# Substitutions at the interface of a nanobody and a DUF5615 family PIN-like protein

The starting design is a nanobody (VHH) whose CDR2 lies along a strand of its target, a DUF5615 family PIN-like protein. All structures and binding effects described here are model predictions, untested by experiment.

Target sequence: MRVLVDAQLPPRLAHRLKELGHDATHVFEPGLATAKDDVIWEQALVRRAALITKDRDFVTLRVAKQSGPQIIWLRLGNCDTNSLIDRITGSLDLVIAAVDRGEGVIEVIPQ

Starting binder: EVQLVESGGGLVQAGGSLRLSCVASGIILYDDTMAWYRQPPGNERDWVATINRLVTISADSVKGRFTVSRDNAKNTLYLQMNSLEPEDTATYYCWDENTKIWGQGTLVTVSS

Here is the predicted structure of the unmutated complex.
């Protein structure tokens, strides 16, 4: 799976996804940490990557445009980095299947 | 023998709510990845939502309206459906990803 990881998420998430064999890039890597949402959006499109984010603004934009990058929307609340990574990696097969189905927004909610 | 038995379907007015149940036997439901699918009349089976120990994820078409949950003591999977629309009319199926077993389905009809 190819993904762009938004600035609000830890760089360790992107590193862990790379270790699992995925094409993951955190926005810090290309120097986009302070880039505005429209720049991040365009980068996800150019890279043909799904955007992993906590930010509802990307979801709102995706719904309004009815086009754009697929959004993996993490509604996991406040949790430590280890817990965040465990939940994402433990649900990755579900997320990949939804991406492959063509879902525009994949909402990830904690149990 | 693994069995999944759906119930709770029926006729409901648009804007209404309904809760579907899927009772599992032959597995421990909490250990498996479970899903809801639906098949509208004359159409293919569509994914609705999936749940594992850690998260749930849902299709765009039901986001914010449908909630998947489970009761581990009753070995039961639930689909809470709110703000129902006529396009939600379908036979709803429970699916166990680990065993590749389908339930029999329960029909939901949403009238305008």
């Amino acid at each position: 799976m190819r993904v762009l990881v938004d600035a609000q998420l830890p760089p360790r998430l992107a590193h862990r996804l790379k270790e699992l064999g995925h094409d993951a890039t955190h926005v810090f890597e290309p120097g986009l940490a302070t880039a505005k949402d429209d720049v991040i959006w365009e980068q996800a499109l150019v890279r043909r990557a799904a955007l992993i984010t906590k930010d509802r603004d990307f979801v709102t934009l995706r719904v309004a445009k009815q086009s754009g990058p697929q959004i993996i929307w993490l509604r996991l609340g406040n949790c430590d980095t280890n817990s965040l990574i465990d939940r994402i990696t433990g649900s990755l097969d579900l997320v990949i299947a939804a991406v492959d189905r063509g879902e525009g927004v994949i909402e990830v909610i904690p149990q | 023998e693994v069995q999944l038995v759906e119930s709770g379907g029926g006729l409901v007015q648009a804007g209404g709510s309904l809760r579907l149940s899927c009772v599992a036997s032959g597995i421990i439901l909490y250990d498996d990845t479970m899903a809801w699918y639906r098949q509208p009349p004359g159409n293919e089976r569509d994914w609705v939502a999936t749940i594992n120990r850690l998260v749930t994820i849902s299709a765009d078409s039901v986001k914010g309206r449908f909630t998947v949950s489970r009761d581990n003591a009753k070995n039961t999977l639930y689909l809470q459906m709110n703000s129902l629309e006529p396009e939600d009319t379908a036979t709803y199926y429970c699916w166990d990803e680990n065993t590749k077993i389908w339930g029999q389905g329960t029909l939901v009809t949403v009238s305008s």

Numbering is sequential along each chain and follows no antibody scheme. Binder L54 and T56 pair backbone to backbone with target Q111 and I109, while binder V55 and I57 fit between that strand and a neighboring helix. In the binder's framework, W47 rests against target A98, R101 and E103, and D60 hydrogen-bonds to the backbone of target G104 and V105. Each mutant is made from, and compared with, the best design so far, called the template.

## CDR2 along the helix and strand

The first mutant combines T to R at position 50 with A to P at position 59. Binder T50 contacts target L94, and binder A59 grazes target E103. The predicted outcome is a loss of binding. No reliable pose emerges; arginine may crowd the helix, or proline may strain the backbone.

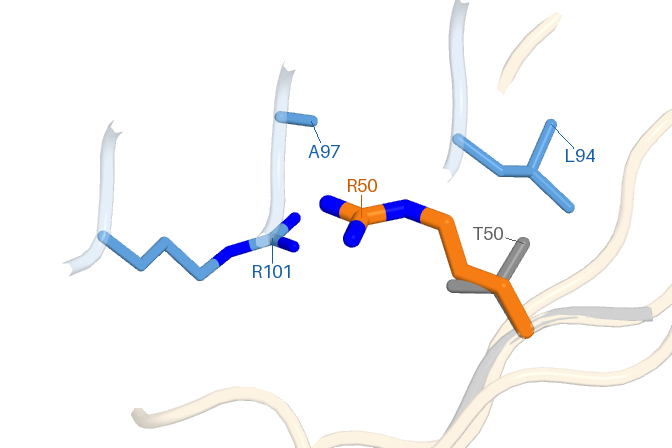
T (gray) to R (orange) at position 50, overlaid on the template's pose, with target L94, A97 and R101 in blue. Throughout, dashed lines are the polar contacts of just the one model drawn; some don't hold up in repeat predictions, and the text doesn't count them.

T to I at position 56 alters the residue paired with target I109. Relative to the template, this makes a poorer predicted binder. Its placement is uncertain, and since isoleucine is similarly branched, threonine's hydroxyl or smaller size may matter.

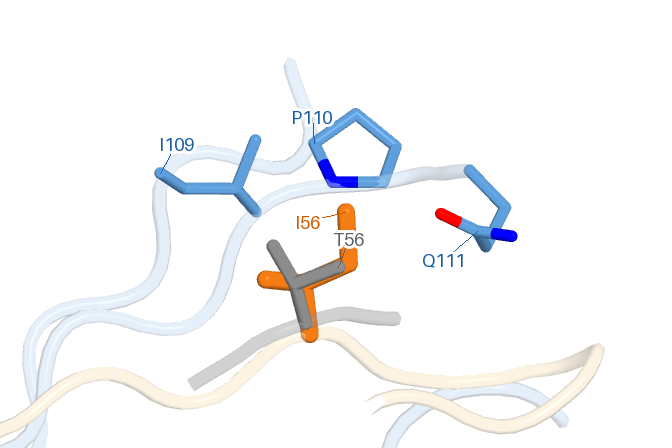
T to I at position 56, overlaid on the template's pose beside target I109, P110 and Q111.

T to M at position 50 changes the contact with target L94 on its own. The model suggests that affinity ends up lower than before. It finds no convincing pose, as with arginine, so long side chains may fit poorly here.

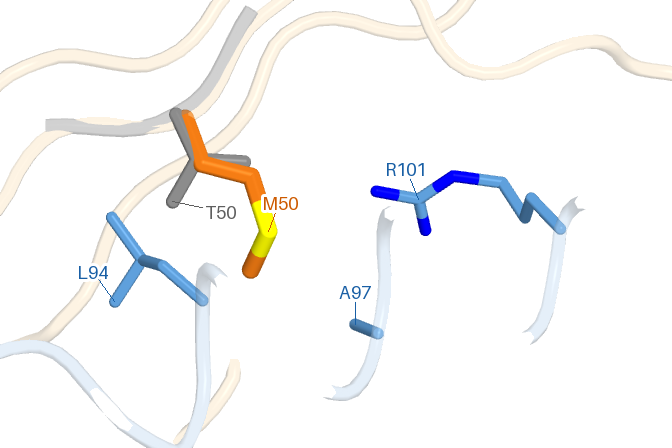
T to M at position 50, with target L94, A97 and R101.

V to I at position 55 enlarges a side chain touching target S91, V108 and I109. Affinity is expected to increase, and this mutant becomes the template. I55 keeps the contacts with target S91 and V108, and binder N52 gains a hydrogen bond to that serine. The extra carbon may seat CDR2 better against the helix.

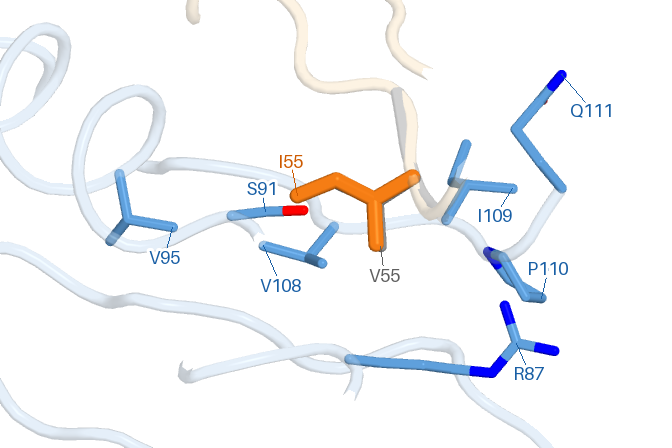
V to I at position 55, among target R87, S91, V108 and I109.

T to I at position 56 is tried again in this template, at the backbone partner of target I109. The mutant is predicted to bind far worse. Again no dependable pose appears, so binder I55 does not seem to compensate.

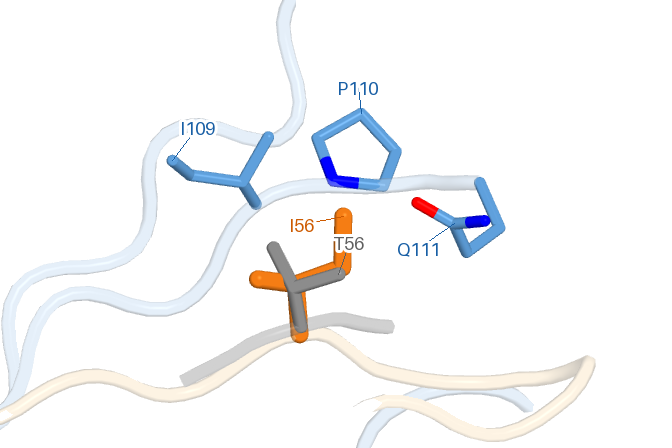
T to I at position 56, placed on the template's pose near target I109, P110 and Q111.

N to D at position 52 puts a charge on a residue that hydrogen-bonds to target S91 and touches L94. The computed effect is a large boost to binding, and D52 is carried forward. Both contacts persist, binder L54 now meets target S91, and binder D60 gains hydrogen bonds to the backbone of target G104 and V105. The carboxylate plausibly accepts a stronger hydrogen bond from serine while occupying about the same space.

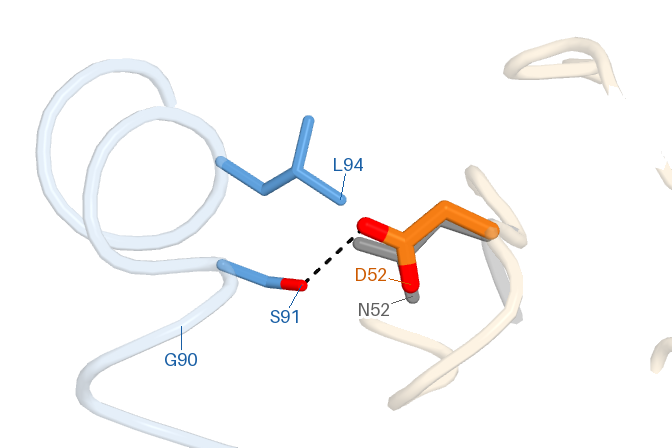
N to D at position 52, facing target G90, S91 and L94.

## CDR2 and the surrounding loops

I to T at position 51 comes with L to Y at position 54. Binder I51 touches target Q111, while binder L54 pairs with that residue and lies against target R87, G90 and S91. The predicted result is a large loss of binding. With no trustworthy pose, reduced hydrophobic contact at 51 cannot be separated from added bulk at 54.

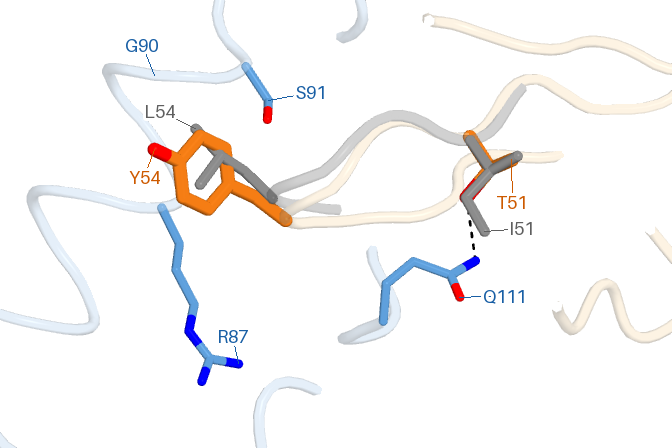
I to T at position 51 and L to Y at position 54, with target R87, G90, S91 and Q111.

Another mutant joins T to I at position 56 with N to G at position 98, in CDR3. Binder T56 pairs with target I109 and touches Q111; binder N98 has no lasting contact. The combination makes a much poorer binder in the model. The pose shifts: binder I56 pairs with target E107, binder L54 pairs with target I109, and binder W47 loses its contacts. This two-residue slip along the strand probably pulls the framework out of place.

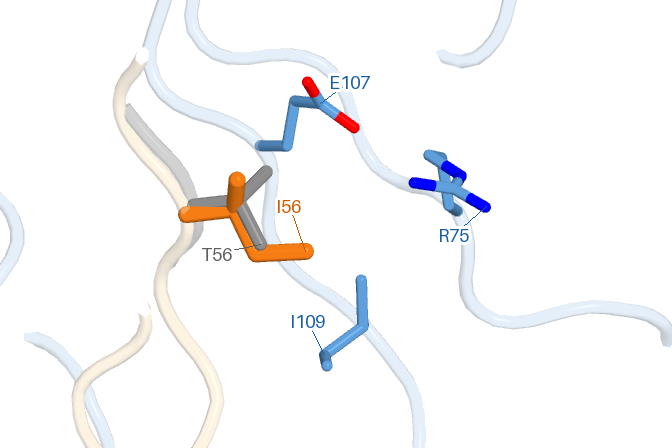
T to I at position 56 near target R75, E107 and I109, with the template overlaid on the mutant's pose.

I to R at position 57 replaces a side chain nestled among target L94, V95, I106 and V108. The model puts affinity far lower than before. No pose is well supported, likely because this hydrophobic patch cannot accommodate a long, charged residue.

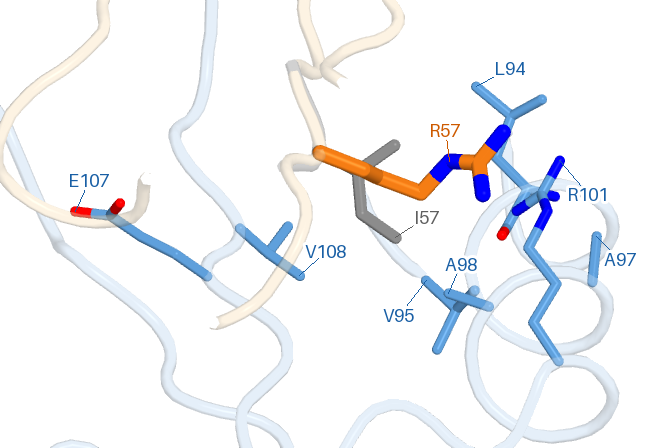
I to R at position 57, overlaid on the template's pose near target L94, V95, A98 and V108.

In CDR1, T to V at position 33 accompanies M to L at position 34. The threonine only brushes target L94, and the methionine has no regular target contact. With these substitutions, affinity is expected to decrease. Their own contacts are unchanged, but binder L54 loses target S91 and binder I55 loses target R87 and L94, suggesting an indirect effect on CDR2.

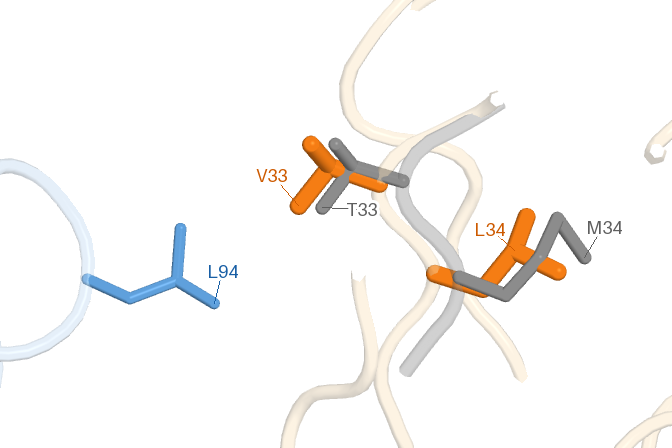
T to V at position 33 and M to L at position 34, with target L94.

L to I at position 29, outside the interface, is combined with T to I at position 56, which contacts target I109 and Q111. Versus the template, predicted binding is far worse. Binder I56 again pairs with target E107, and binder W47 again comes away. The recurring slip points to the shared substitution at 56.

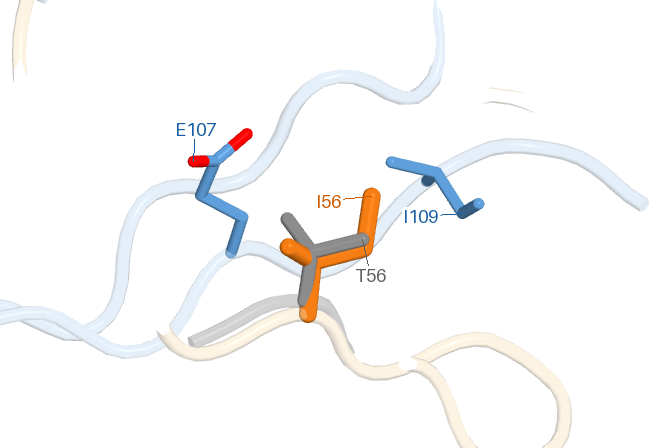
T to I at position 56 beside target E107 and I109, with the template overlaid on the mutant's pose.

L to I at position 29 next accompanies L to Y at position 54, where leucine meets target R87, G90, S91 and Q111. The pair sharply reduces modelled binding. I29 makes no stable contact, and Y54 keeps all but target S91. Binder W47 and I55 lose helix contacts, while binder D60 approaches the like-charged target E103. The ring may nudge the binder out of position.

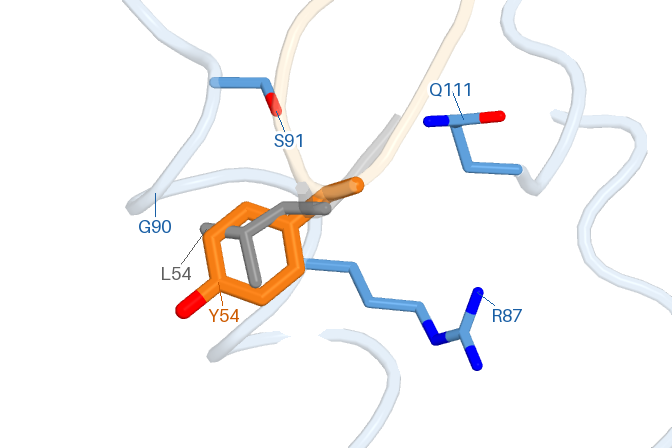
L to Y at position 54, against target R87, G90, S91 and Q111.

Y to R at position 30 is paired with S to G at position 58. Binder Y30 has no persistent contact, while binder S58 pairs with the backbone of target E107. The predicted outcome is improved binding, and both substitutions enter the template. G58 keeps the pairing, R30 stays off the interface, and binder L54 loses target S91. These contacts do not explain the gain.

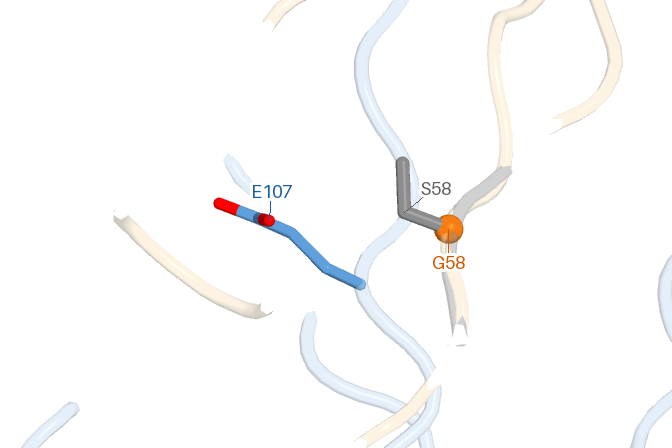
S to G at position 58, beside target E107.

## The central stretch of CDR2

D to K at position 52 and L to R at position 54 replace residues that together contact target R87, G90, S91, L94 and Q111. Relative to the template, this is a far poorer predicted binder. It cannot be placed reliably. Lysine cannot accept the hydrogen bond from target S91, and target R87 may repel the new positive charges.

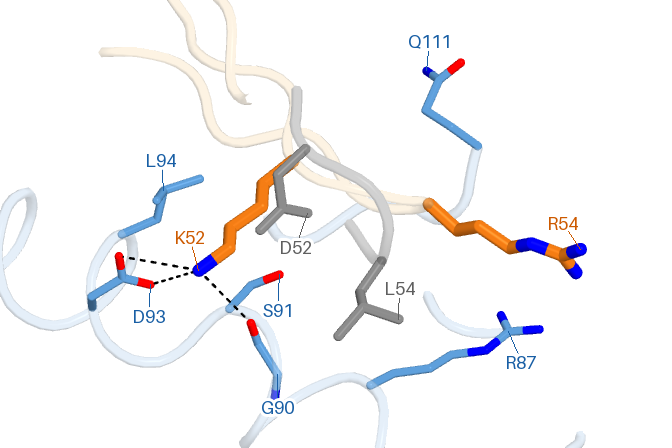
D to K at position 52 and L to R at position 54, with target R87, S91, D93 and L94.

T to D at position 56 brings an acid to the site touching target I109 and Q111. The model suggests that this leaves affinity much lower. The pose is unresolved; aspartate's low preference for strands may undermine the pairing.

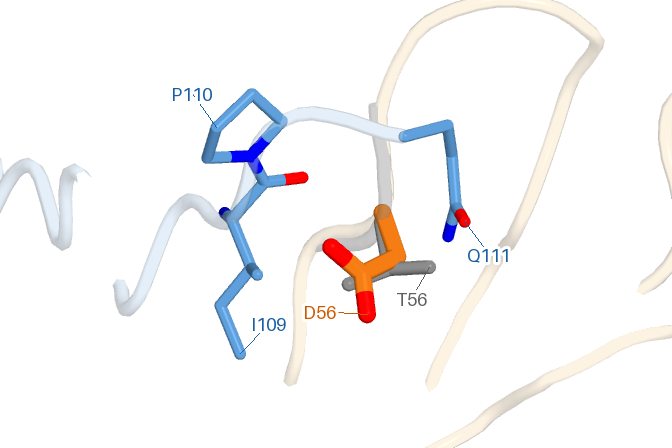
T to D at position 56, overlaid on the template's pose near target I109, P110 and Q111.

I to V at position 55 comes with I to L at position 57. Both isoleucines touch target L94 and V108; the first also reaches R87 and S91, the second V95 and I106. Affinity is expected to fall steeply. V55 loses target R87 and L94, and L57 loses target V108, so looser packing at either position may be responsible.

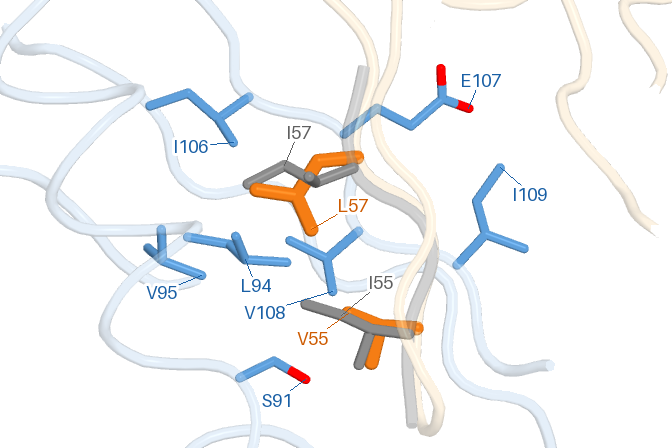
I to V at position 55 and I to L at position 57, among target S91, L94, V95, I106 and V108.

L to F at position 54 changes only the residue meeting target R87, G90 and Q111. This mutant is predicted to bind far worse than the template. F54 keeps those contacts, but binder W47 and I55 lose helix contacts, binder G58 unpairs from target E107, and binder D60 nears target E103. The resemblance to the tyrosine mutant suggests that a ring here displaces the wider interface.

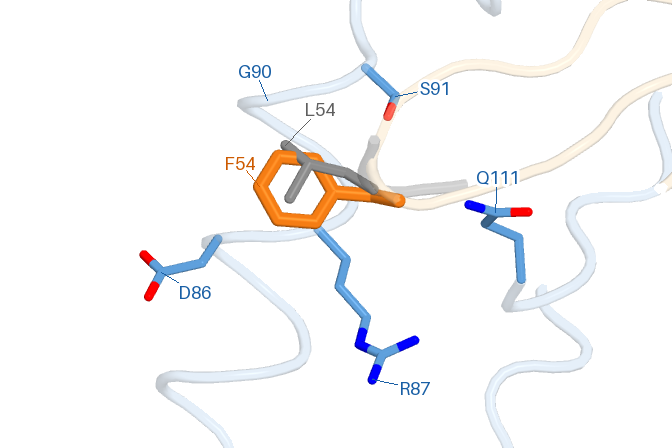
L to F at position 54, with target D86, R87, G90 and Q111.

T to E at position 56 places a longer acid at the contact with target I109 and Q111. Its effect is to reduce computed binding greatly. Local contacts survive, but binder G58 and D60 lose backbone pairing with target E107 and V105, and binder I55 leaves target R87. Threonine's combination of small size, branching and neutral polarity may be what keeps the strand aligned.

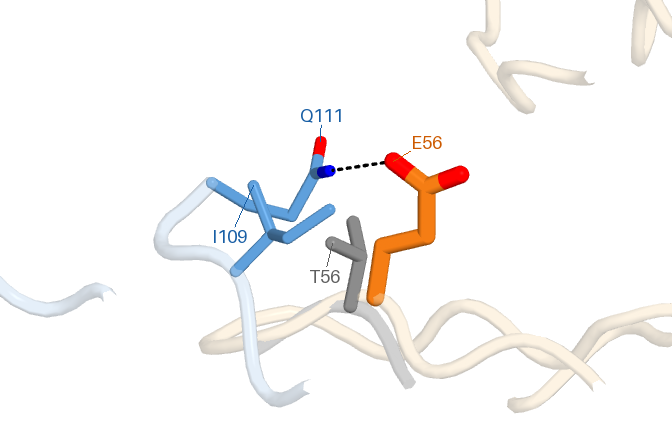
T to E at position 56, beside target I109 and Q111.

I to V at position 55 is now combined with G to F at position 58. The isoleucine touches target R87, S91, L94 and V108, and the glycine pairs with target E107. The predicted outcome is improved binding, and both substitutions are kept. F58 retains the pairing and lies across target E107 and I109. V55 touches only target V108, and binder I57 loses target V95 and I106. The ring's added contact may outweigh these losses, although neither substitution is tested alone.

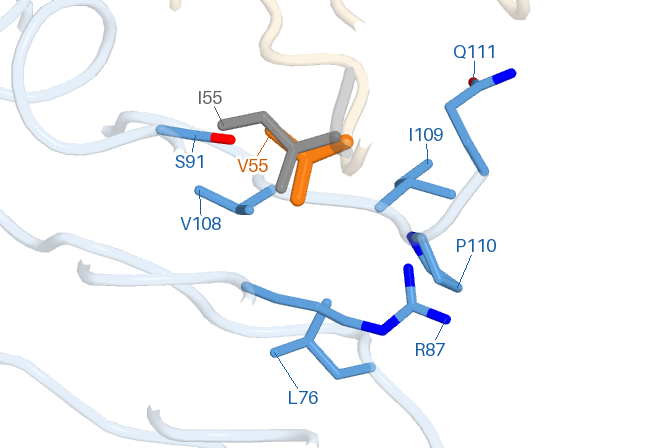
I to V at position 55, with target R87, S91, V108 and I109.

## The interface as a whole

The last mutant is the best design overall, with far better predicted binding than the start. Its net substitutions are Y to R at position 30, N to D at position 52 and S to F at position 58.

Final binder: EVQLVESGGGLVQAGGSLRLSCVASGIILRDDTMAWYRQPPGNERDWVATIDRLVTIFADSVKGRFTVSRDNAKNTLYLQMNSLEPEDTATYYCWDENTKIWGQGTLVTVSS

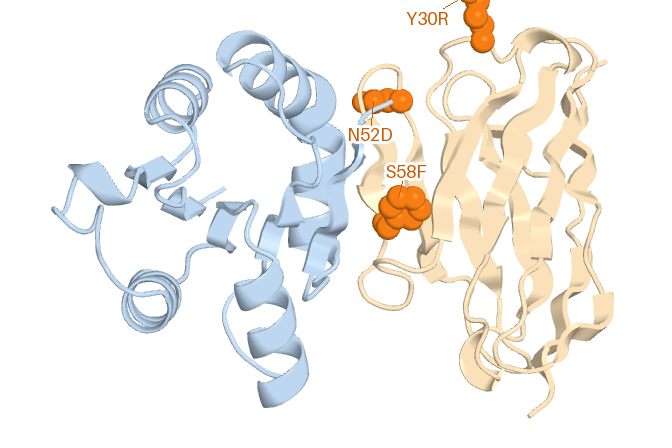
The final complex, with the target pale blue, the binder pale orange and side chains that differ from the start as orange spheres.

The predictions favor a binder whose positions 54, 56 and 58 pair with the backbone of target Q111, I109 and E107, supported by framework W47 and D60. Aspartate at binder position 52, facing target S91, gives the clearest single gain. The model also prefers leucine at 54, threonine at 56 and isoleucine at 57, the last against target L94 and V108. Position 55 suits a branched hydrophobic residue: isoleucine wins the direct comparison, but valine serves alongside phenylalanine at 58. Binder R30 has no demonstrated role.

The predictions argue against long side chains at 50, aromatic rings at 54, paired positive charges at 52 and 54, and arginine at 57. Every replacement tried at 56 lowers predicted binding, including the similarly shaped isoleucine.